Designing a minibinder against a Fido domain protein

The site on this Fido domain-containing protein from Alphaproteobacteria posed a mixed chemical problem. Aromatic and aliphatic side chains lay close to positively charged arginines, partly on helices and largely on loops, so a binder had to cover greasy surface while accommodating the charges beside it. The structures here were modeled, and every effect on binding should be read as a prediction drawn from them.

Target sequence: MSFFVDESHGLFNFISTRNRARQFDFLEMSYVVSNYAAGLEIDSEFISTLNAYATRYISMQPGRHRRHYNVKVGDHTPSDWSLVPEEMEMFIDVLHDNWSRWSPPEVAAYALWGVNHVHPFCDGNGRTARALCYYVLCQKIGQWLPGRLTVLEQIRTDHRAHHCEILQRMHDARARPDMMTDLTEMAALIDSLVVTQIYTHHTEQAAEIAAAAGAAPTN

Starting binder, 92 residues: NELLLKFLVKDGGFDAEVAEQLIALLEQIKIALDEGDDDEAEELIEQLYQAFLDEFKETNGDDDDDNDEFYIKARKIWSAMLDIYFNENGSF

This is the structural model for those sequences.
């Protein structure tokens, strides 16, 4: 459970911003390590580590599954807390079993939905889901994507409400006990956000080149 | 800060010396944030977080199985502590 009743509090914003930066550095380092160590395995411990980064100083139990605590996510009711370990293992199995046949945006959409659907943590489930989504996206593309306006950042900011609406439809399209849903809408969103990330990166790179050449505009 | 000390001792059940430590940490956090010393602010936040948890557990016991009331109480006291402090001393 979060310590903060009001997430608009300035101290919450300070803490969460620093947590986001450190979590992103961890994701990038994990990607780099996976290239040298025969791949970093995506398992329950990795996902819990993403949660711990997101909820440091915010949660009383960073990185820990909810125990004796049940939640609602909009109209979706996640399973009883006692089923969380089993459902997370099912999620991980489905992710691994479908890894080769799913496109990069499909794998990312599944990761984003599955963590939110199980809702395994007391807090930071959305932040954890978005982080895993971005990590598996880059893994499937085979590149740590360039650019500051990441798919992760775009979902968190400009597309927050839209992706939540898609998530609700994915929860309603229930696929129990198979831990499966229709990925089409979310994958299309994620694919469009990859395009935006790459486009804005090239625009920023062109501006940097112009500035270095002494063509910096005044005004 | 007299209201915050009273709240932490009477409503939170905290030892007065620990309550004074928490208030002193909040003051240092505000100063660090006002000066833009973000690394110092984070170190002080870690100390605040740990000192609060330690005292809350001392007063209310460890989180036990089936104890949502433990977490709800901790959340209420933590949030009220921050609201009282920053309402009296200004936001950053």

The starting design engaged the target mainly through helices 3 and 4. Helix 3 ran past the target's F14, R18, R22 and Y57, while helix 4 met its N-terminal residues, H9, L11 and M60. Each trial was made from the parent, the best design up to that point, and compared with it. Edits always refer to binder residues.

Trial 1 combined E46→Q, Y49→F and Y71→Q and was predicted to be neutral, so the parent stayed. In helix 3, Q46 added a hydrogen bond to the target's Y57. F49 kept its ring against the target's F3 and Y57 but lacked the hydroxyl that had bonded to the S59 backbone. In helix 4, Q71 traded a hydrogen bond with the target's Q61 for one with the M1 backbone. The gains and losses may have canceled.

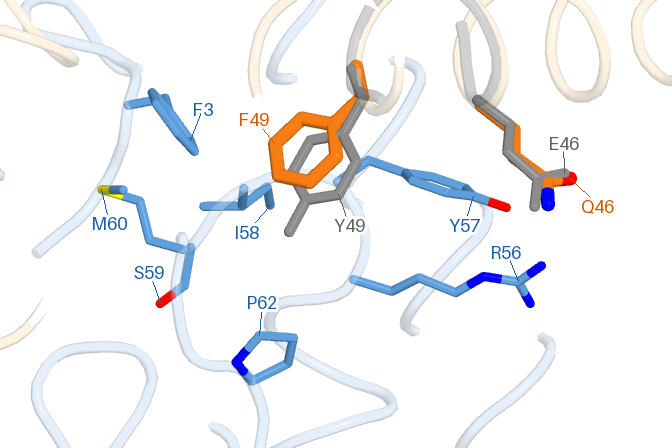
Y49→F and E46→Q near the target's F3, Y57 and S59, with old side chains in gray, new ones in orange and target residues in blue. The close-ups each come from a single predicted structure, whose polar contacts are dashed; a bond that most other predictions lack is treated as absent in the text.

Trial 2, E42→P, was predicted to be strongly deleterious. The helix 3 glutamate had formed salt bridges with the target's R18 and R22 and lain against Y57. Proline touched only F14 and R18, and the binder's D39 also lost its bridge to R18. Removing the charge probably hurt, as may placing a residue with no backbone NH inside a helix.

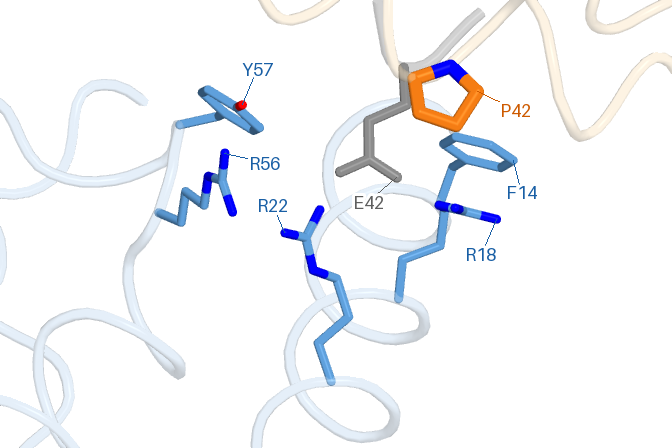
E42→P with the target's F14, R18, R22 and Y57.

In trial 3, D83→L was predicted to be deleterious. The aspartate in helix 4 had only grazed the target's H9. Leucine reached the target's V5, but the binder's I45 came away from L11 and I15, and its Y49 from F3. The new hydrophobic contact at the edge apparently did not repay the disturbance further in.

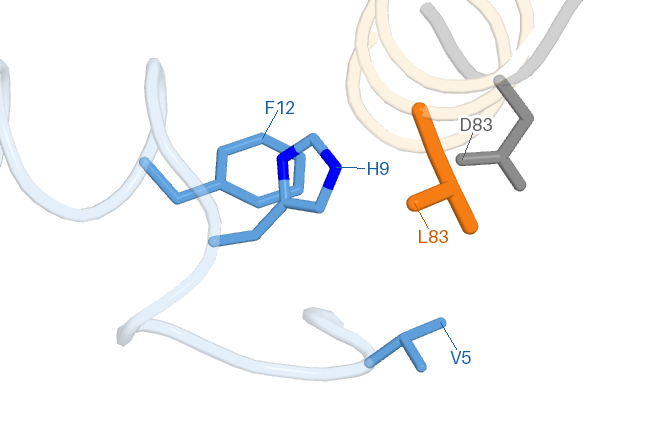
D83→L with the target's V5, H9 and F12.

Trial 4 made D38→E, D63→N and I72→V, with a neutral predicted effect and no change of parent. The longer E38 in helix 3 stayed on the target's F14 and gained a salt bridge to R18. N63, in a loop, gave up a faint contact with the target's Q61, and V72 still touched M1. The extra bridge brought no net gain in this combination, perhaps because R18 already had acidic partners.

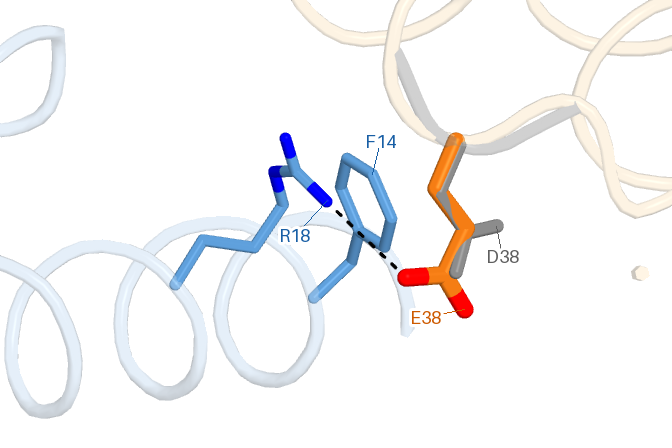
D38→E with the target's F14 and R18.

For trial 5, A41→R, the prediction was strongly deleterious. Both the alanine and the arginine rested against the target's F14 from helix 3, but with arginine the binder's L33 lost F14 and its E42 lost Y57. The long side chain probably crowded a close fit, and it brought positive charge toward an arginine-bearing surface.

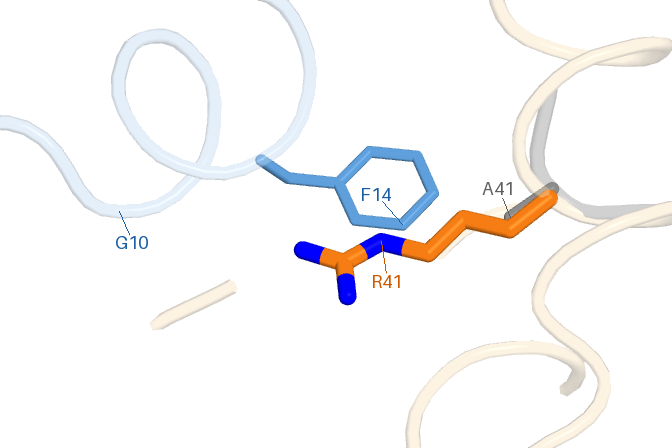
A41→R with the target's G10 and F14.

Trial 6 joined L33→A, E42→D and F86→Y and was predicted to be deleterious. Shortening residue 33 in helix 2 removed its contact with the target's F14. D42 preserved the salt bridges to R18 and R22 but did not reach Y57, while Y86 sat against H9 as phenylalanine had. Thinner packing was a plausible cause, though no single edit could be blamed.

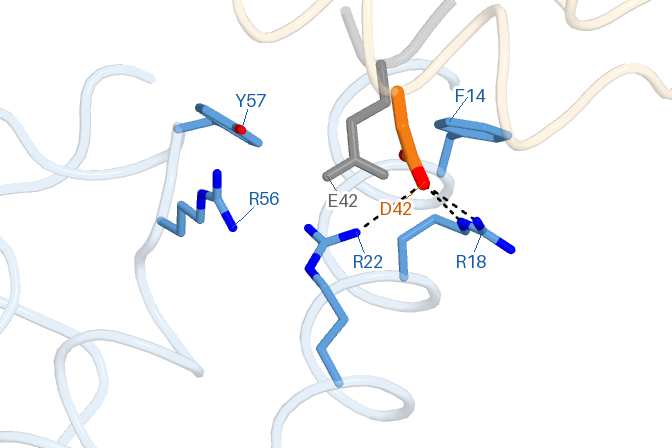
E42→D with the target's R18, R22 and Y57.

E42→M, A74→L and D83→G, made together in trial 7, were predicted to be deleterious. Methionine lay against the target's F14, R18 and Y57 but could form no salt bridges. L74 in helix 4 touched the target's F3 as well as M60, and G83 made no lasting contact. The added hydrophobic contacts may not have covered the loss of charge pairing, and glycine could also have loosened the helix.

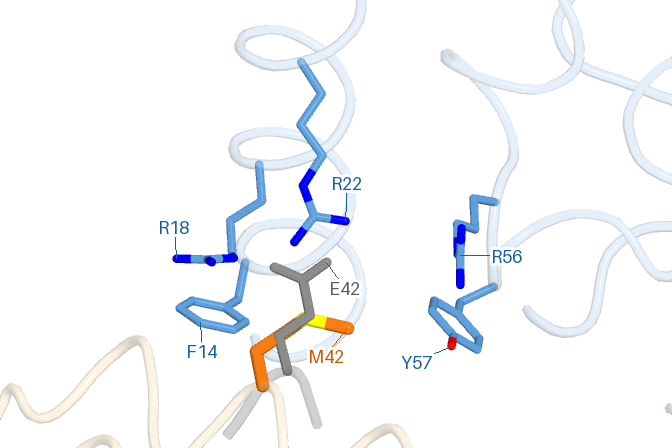
E42→M with the target's F14, R18, R22 and Y57.

Trial 8 was A41→W, predicted to be strongly deleterious. The indole spread from the target's F14 to I15 and R18, but the binder's D38 lost F14, and its E42 no longer lay against R18 or Y57. Since a charged and an aromatic replacement had fared alike, size was the likely problem: a large residue at 41 seemed to gain its contacts at its neighbors' expense.

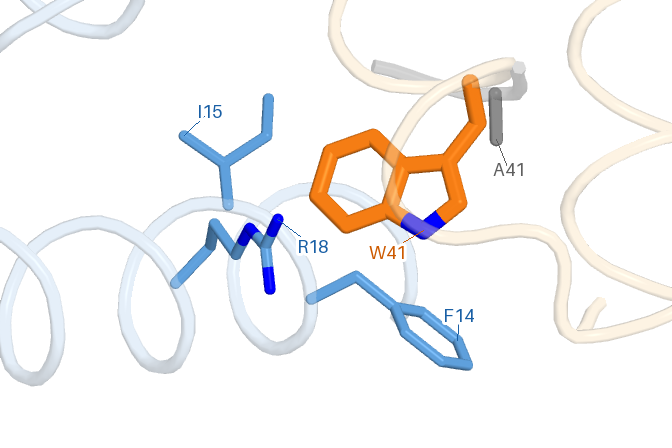
A41→W with the target's F14, I15 and R18.

In trial 9, D65→W was predicted to be neutral and was not kept. The aspartate, in the loop before helix 4, had just brushed the target's H68. Tryptophan lay against the target's R67, a common pairing of ring and guanidinium, while the binder's I72 and R75 lost M1. This loop position seemed to have room for bulk without profiting from it.

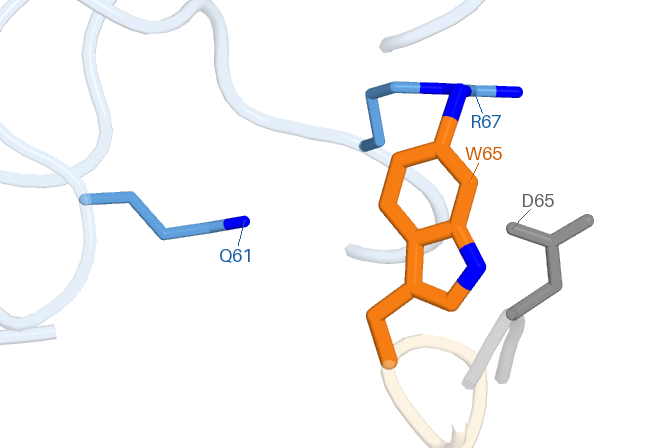
D65→W with the target's Q61 and R67, the old binder laid onto the new pose.

Trial 10, L82→I, was predicted to be beneficial, and this design became the parent. Leucine in helix 4 had touched the target's F4, H9 and L11, whereas isoleucine kept only H9 and L11. The contacts alone did not explain the gain. The β-branched shape may simply have fitted this spot better.

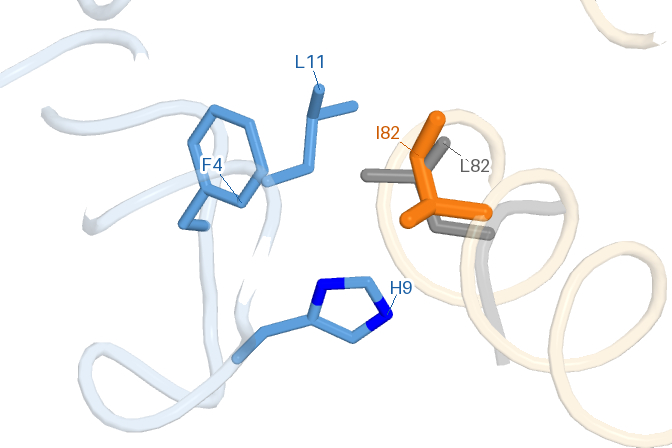
L82→I with the target's F4, H9 and L11.

Trial 11 made Y71→L, R75→H and W78→N, all in helix 4, and the set was predicted to be deleterious. L71 still touched the target's M60 and Q61 but could not hydrogen-bond to Q61. H75 kept the target's M1 and V5, left F3 and bonded to the S2 backbone. N78 retained F3 but lost F4. Overall, the target's N-terminal phenylalanines were less well covered, which may have been the cost.

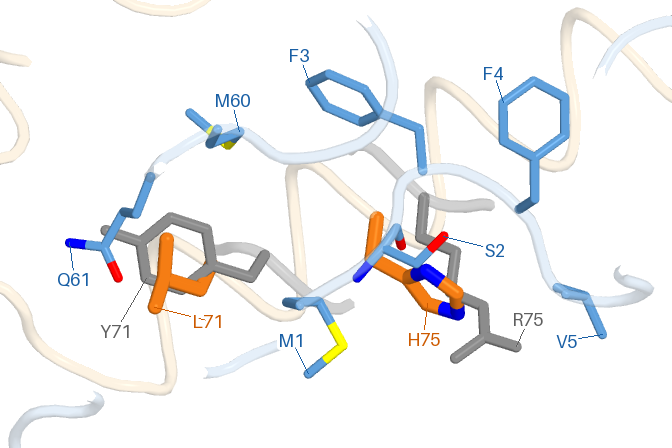
R75→H and Y71→L with the target's M1, S2, F3, V5, M60 and Q61.

W78→N alone, in trial 12, was also predicted to be deleterious. Asparagine again touched the target's F3 without F4, and the binder's L53 and F70 lost M60. A small polar amide was probably a poor substitute for a broad ring beside these phenylalanines. This edit could have accounted for the previous outcome, leaving the worth of the other two open.

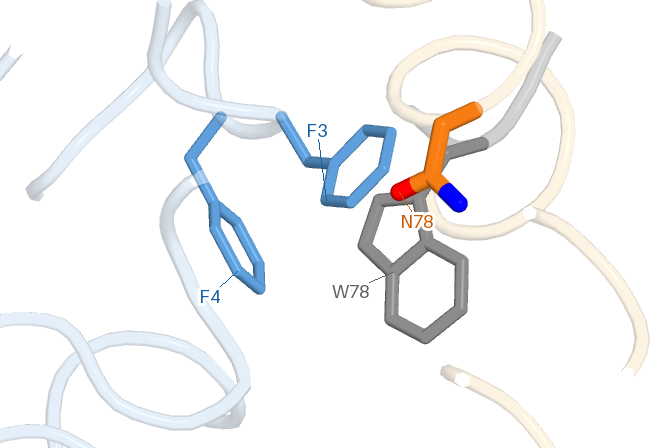
W78→N with the target's F3 and F4.

Trial 13 reversed a charge with E42→R and was predicted to be deleterious. Arginine hydrogen-bonded to the target's N19 and stayed against Y57, but the salt bridges gave way to a positive charge near the target's R22 and R56. The binder's D38 took over from D39 in pairing with R18. Repulsion was the likely penalty, consistent with glutamate suiting this position in both charge and reach.

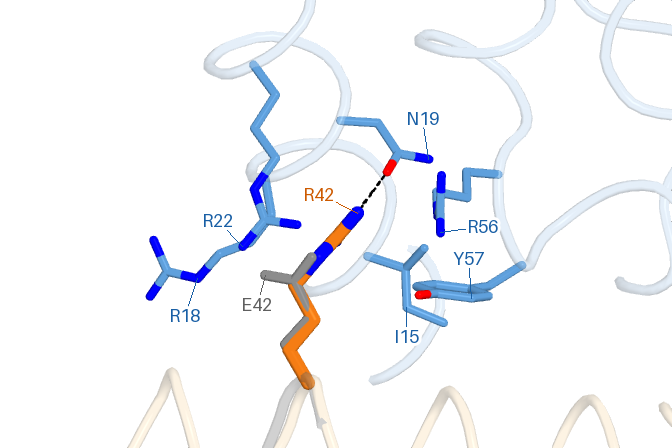
E42→R with the target's R18, N19, R22, R56 and Y57.

Trial 14 combined Y49→A, D66→Q and R75→Y, which were predicted to be strongly deleterious. The complex could not be modeled reliably, so the new contacts were unknown. In the parent, Y49 had met the target's F3, Y57 and S59 backbone, the loop residue D66 had touched R67, and R75 had lain along M1, F3 and V5. Losing the central ring at 49 was a reasonable suspect, but it was not tested alone.

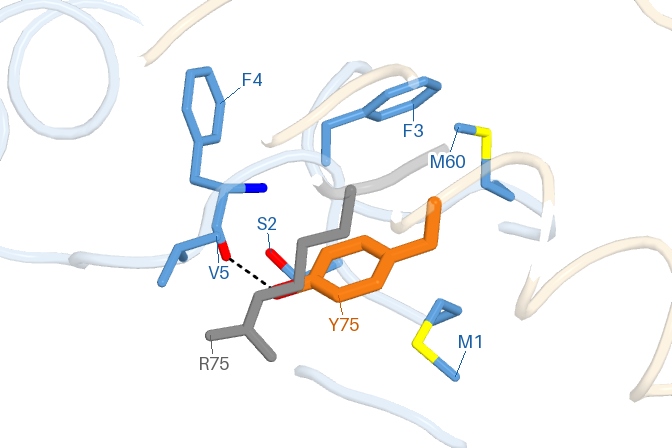
R75→Y with the target's M1, F3, V5 and M60.

In trial 15, D38→W, W78→L and F92→D together were predicted to be strongly deleterious. W38 remained on the target's F14, but L78 left F3 and F4 and only skimmed Y57 and M60. The C-terminal D92 lost the phenylalanine's contacts with the target's G10 and L11. The binder shifted, and its Y49, F52 and L53 all came off F3. Removing aromatic side chains at 78 and 92 may have unseated it.

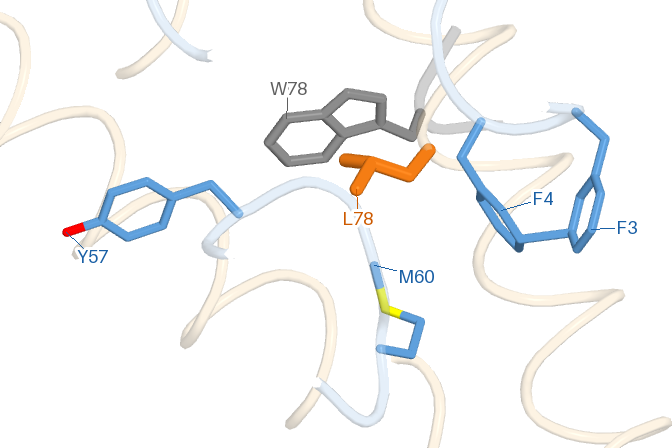
W78→L with the target's F3, F4, Y57 and M60.

Trial 16 made D68→L, A74→G and R75→H in helix 4, a set predicted to be beneficial and adopted as the parent. L68 lay against the target's H68 as well as Y69, and the binder's D66 gained a salt bridge to R67. G74 had little contact, while H75 nestled among the target's M1, S2, F3 and M60 and hydrogen-bonded to the M60 backbone. These gains seemingly outweighed the binder's F52 and L53 leaving F3 and its Y71 losing the bond to Q61. Histidine had sat differently in trial 11, so its neighbors probably mattered, and the credit belonged to the set.

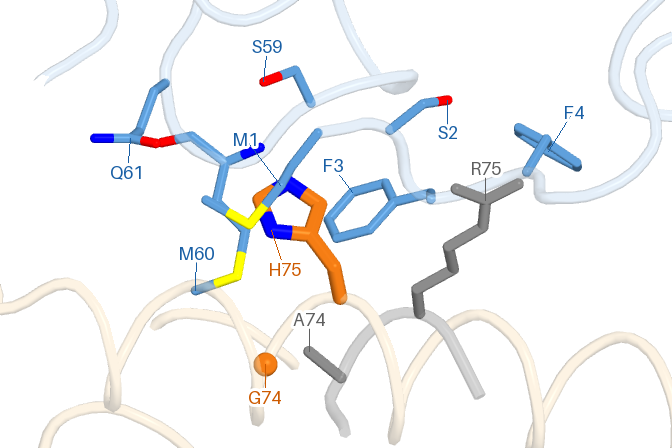
R75→H and A74→G with the target's M1, S2, F3 and M60.

Trial 17, D83→Y, was predicted to be strongly deleterious. Tyrosine touched the target's S8 in place of the slight contact with H9, while the binder's Y49 lost F3 and its L53 and F56 lost M60. As with leucine, a larger residue here coincided with rearranged packing elsewhere. Why the nearly unengaged aspartate was preferred remained unclear.

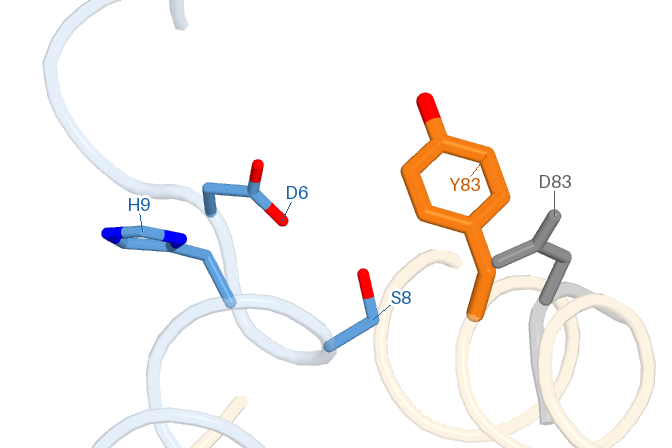
D83→Y with the target's D6, S8 and H9.

Trial 18 combined I31→A, E88→P and N89→T, and the predicted effect was strongly deleterious. None of these positions held a lasting contact with the target before or after, yet the binder's H75 lost the target's M60 and its L68 lost H68. The damage was presumably indirect: alanine may have weakened the packing of helix 2, and proline may have disrupted the end of helix 4.

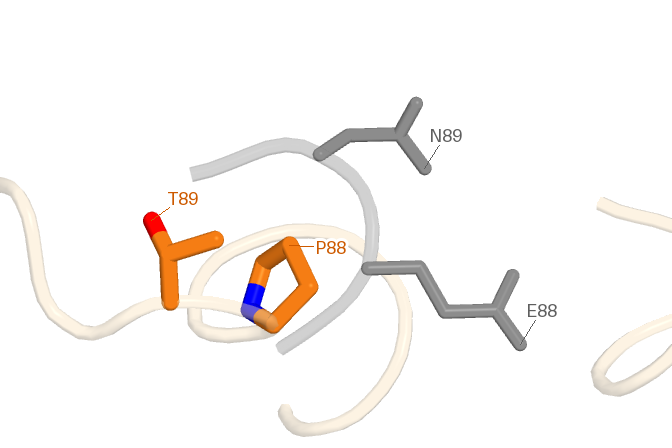
E88→P and N89→T, with no target residue close enough to be drawn.

The best design overall came from trial 16 and carried D68→L, A74→G, R75→H and L82→I. It was predicted to be far better than the start, with a confidently modeled interface.

Final binder: NELLLKFLVKDGGFDAEVAEQLIALLEQIKIALDEGDDDEAEELIEQLYQAFLDEFKETNGDDDDDNLEFYIKGHKIWSAMIDIYFNENGSF

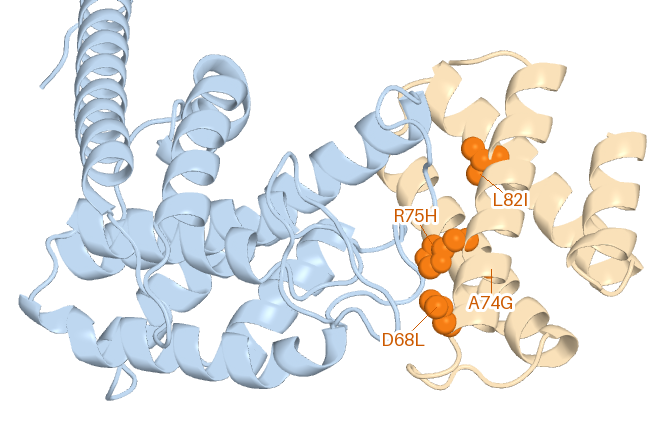
The final complex, with the target in pale blue, the binder in pale orange and side chains that differ from the start as orange spheres.

Along helix 3, the predictions favored glutamate at binder position 42, charged to pair with the target's R18 and R22 and long enough to reach Y57. They favored a small alanine at 41 against the target's F14, with L33 and I45 packed alongside. An aromatic ring at 49, facing the target's F3 and Y57, also appeared useful, though the evidence came only from combined edits.

Along helix 4, they favored tryptophan at 78 against the target's F3 and isoleucine at 82 against H9 and L11, with the binder's F92 covering G10 and L11. L68, G74 and H75 were favored as a group, the leucine meeting the target's H68 and Y69 and the histidine lying between its N-terminus and M60.

The changes to avoid were bulk at 41, loss or reversal of the charge at 42, a small polar residue at 78, large hydrophobic replacements for D83, and probably proline within the binding helices. A new contact was seldom predicted to help when the established packing around it gave way.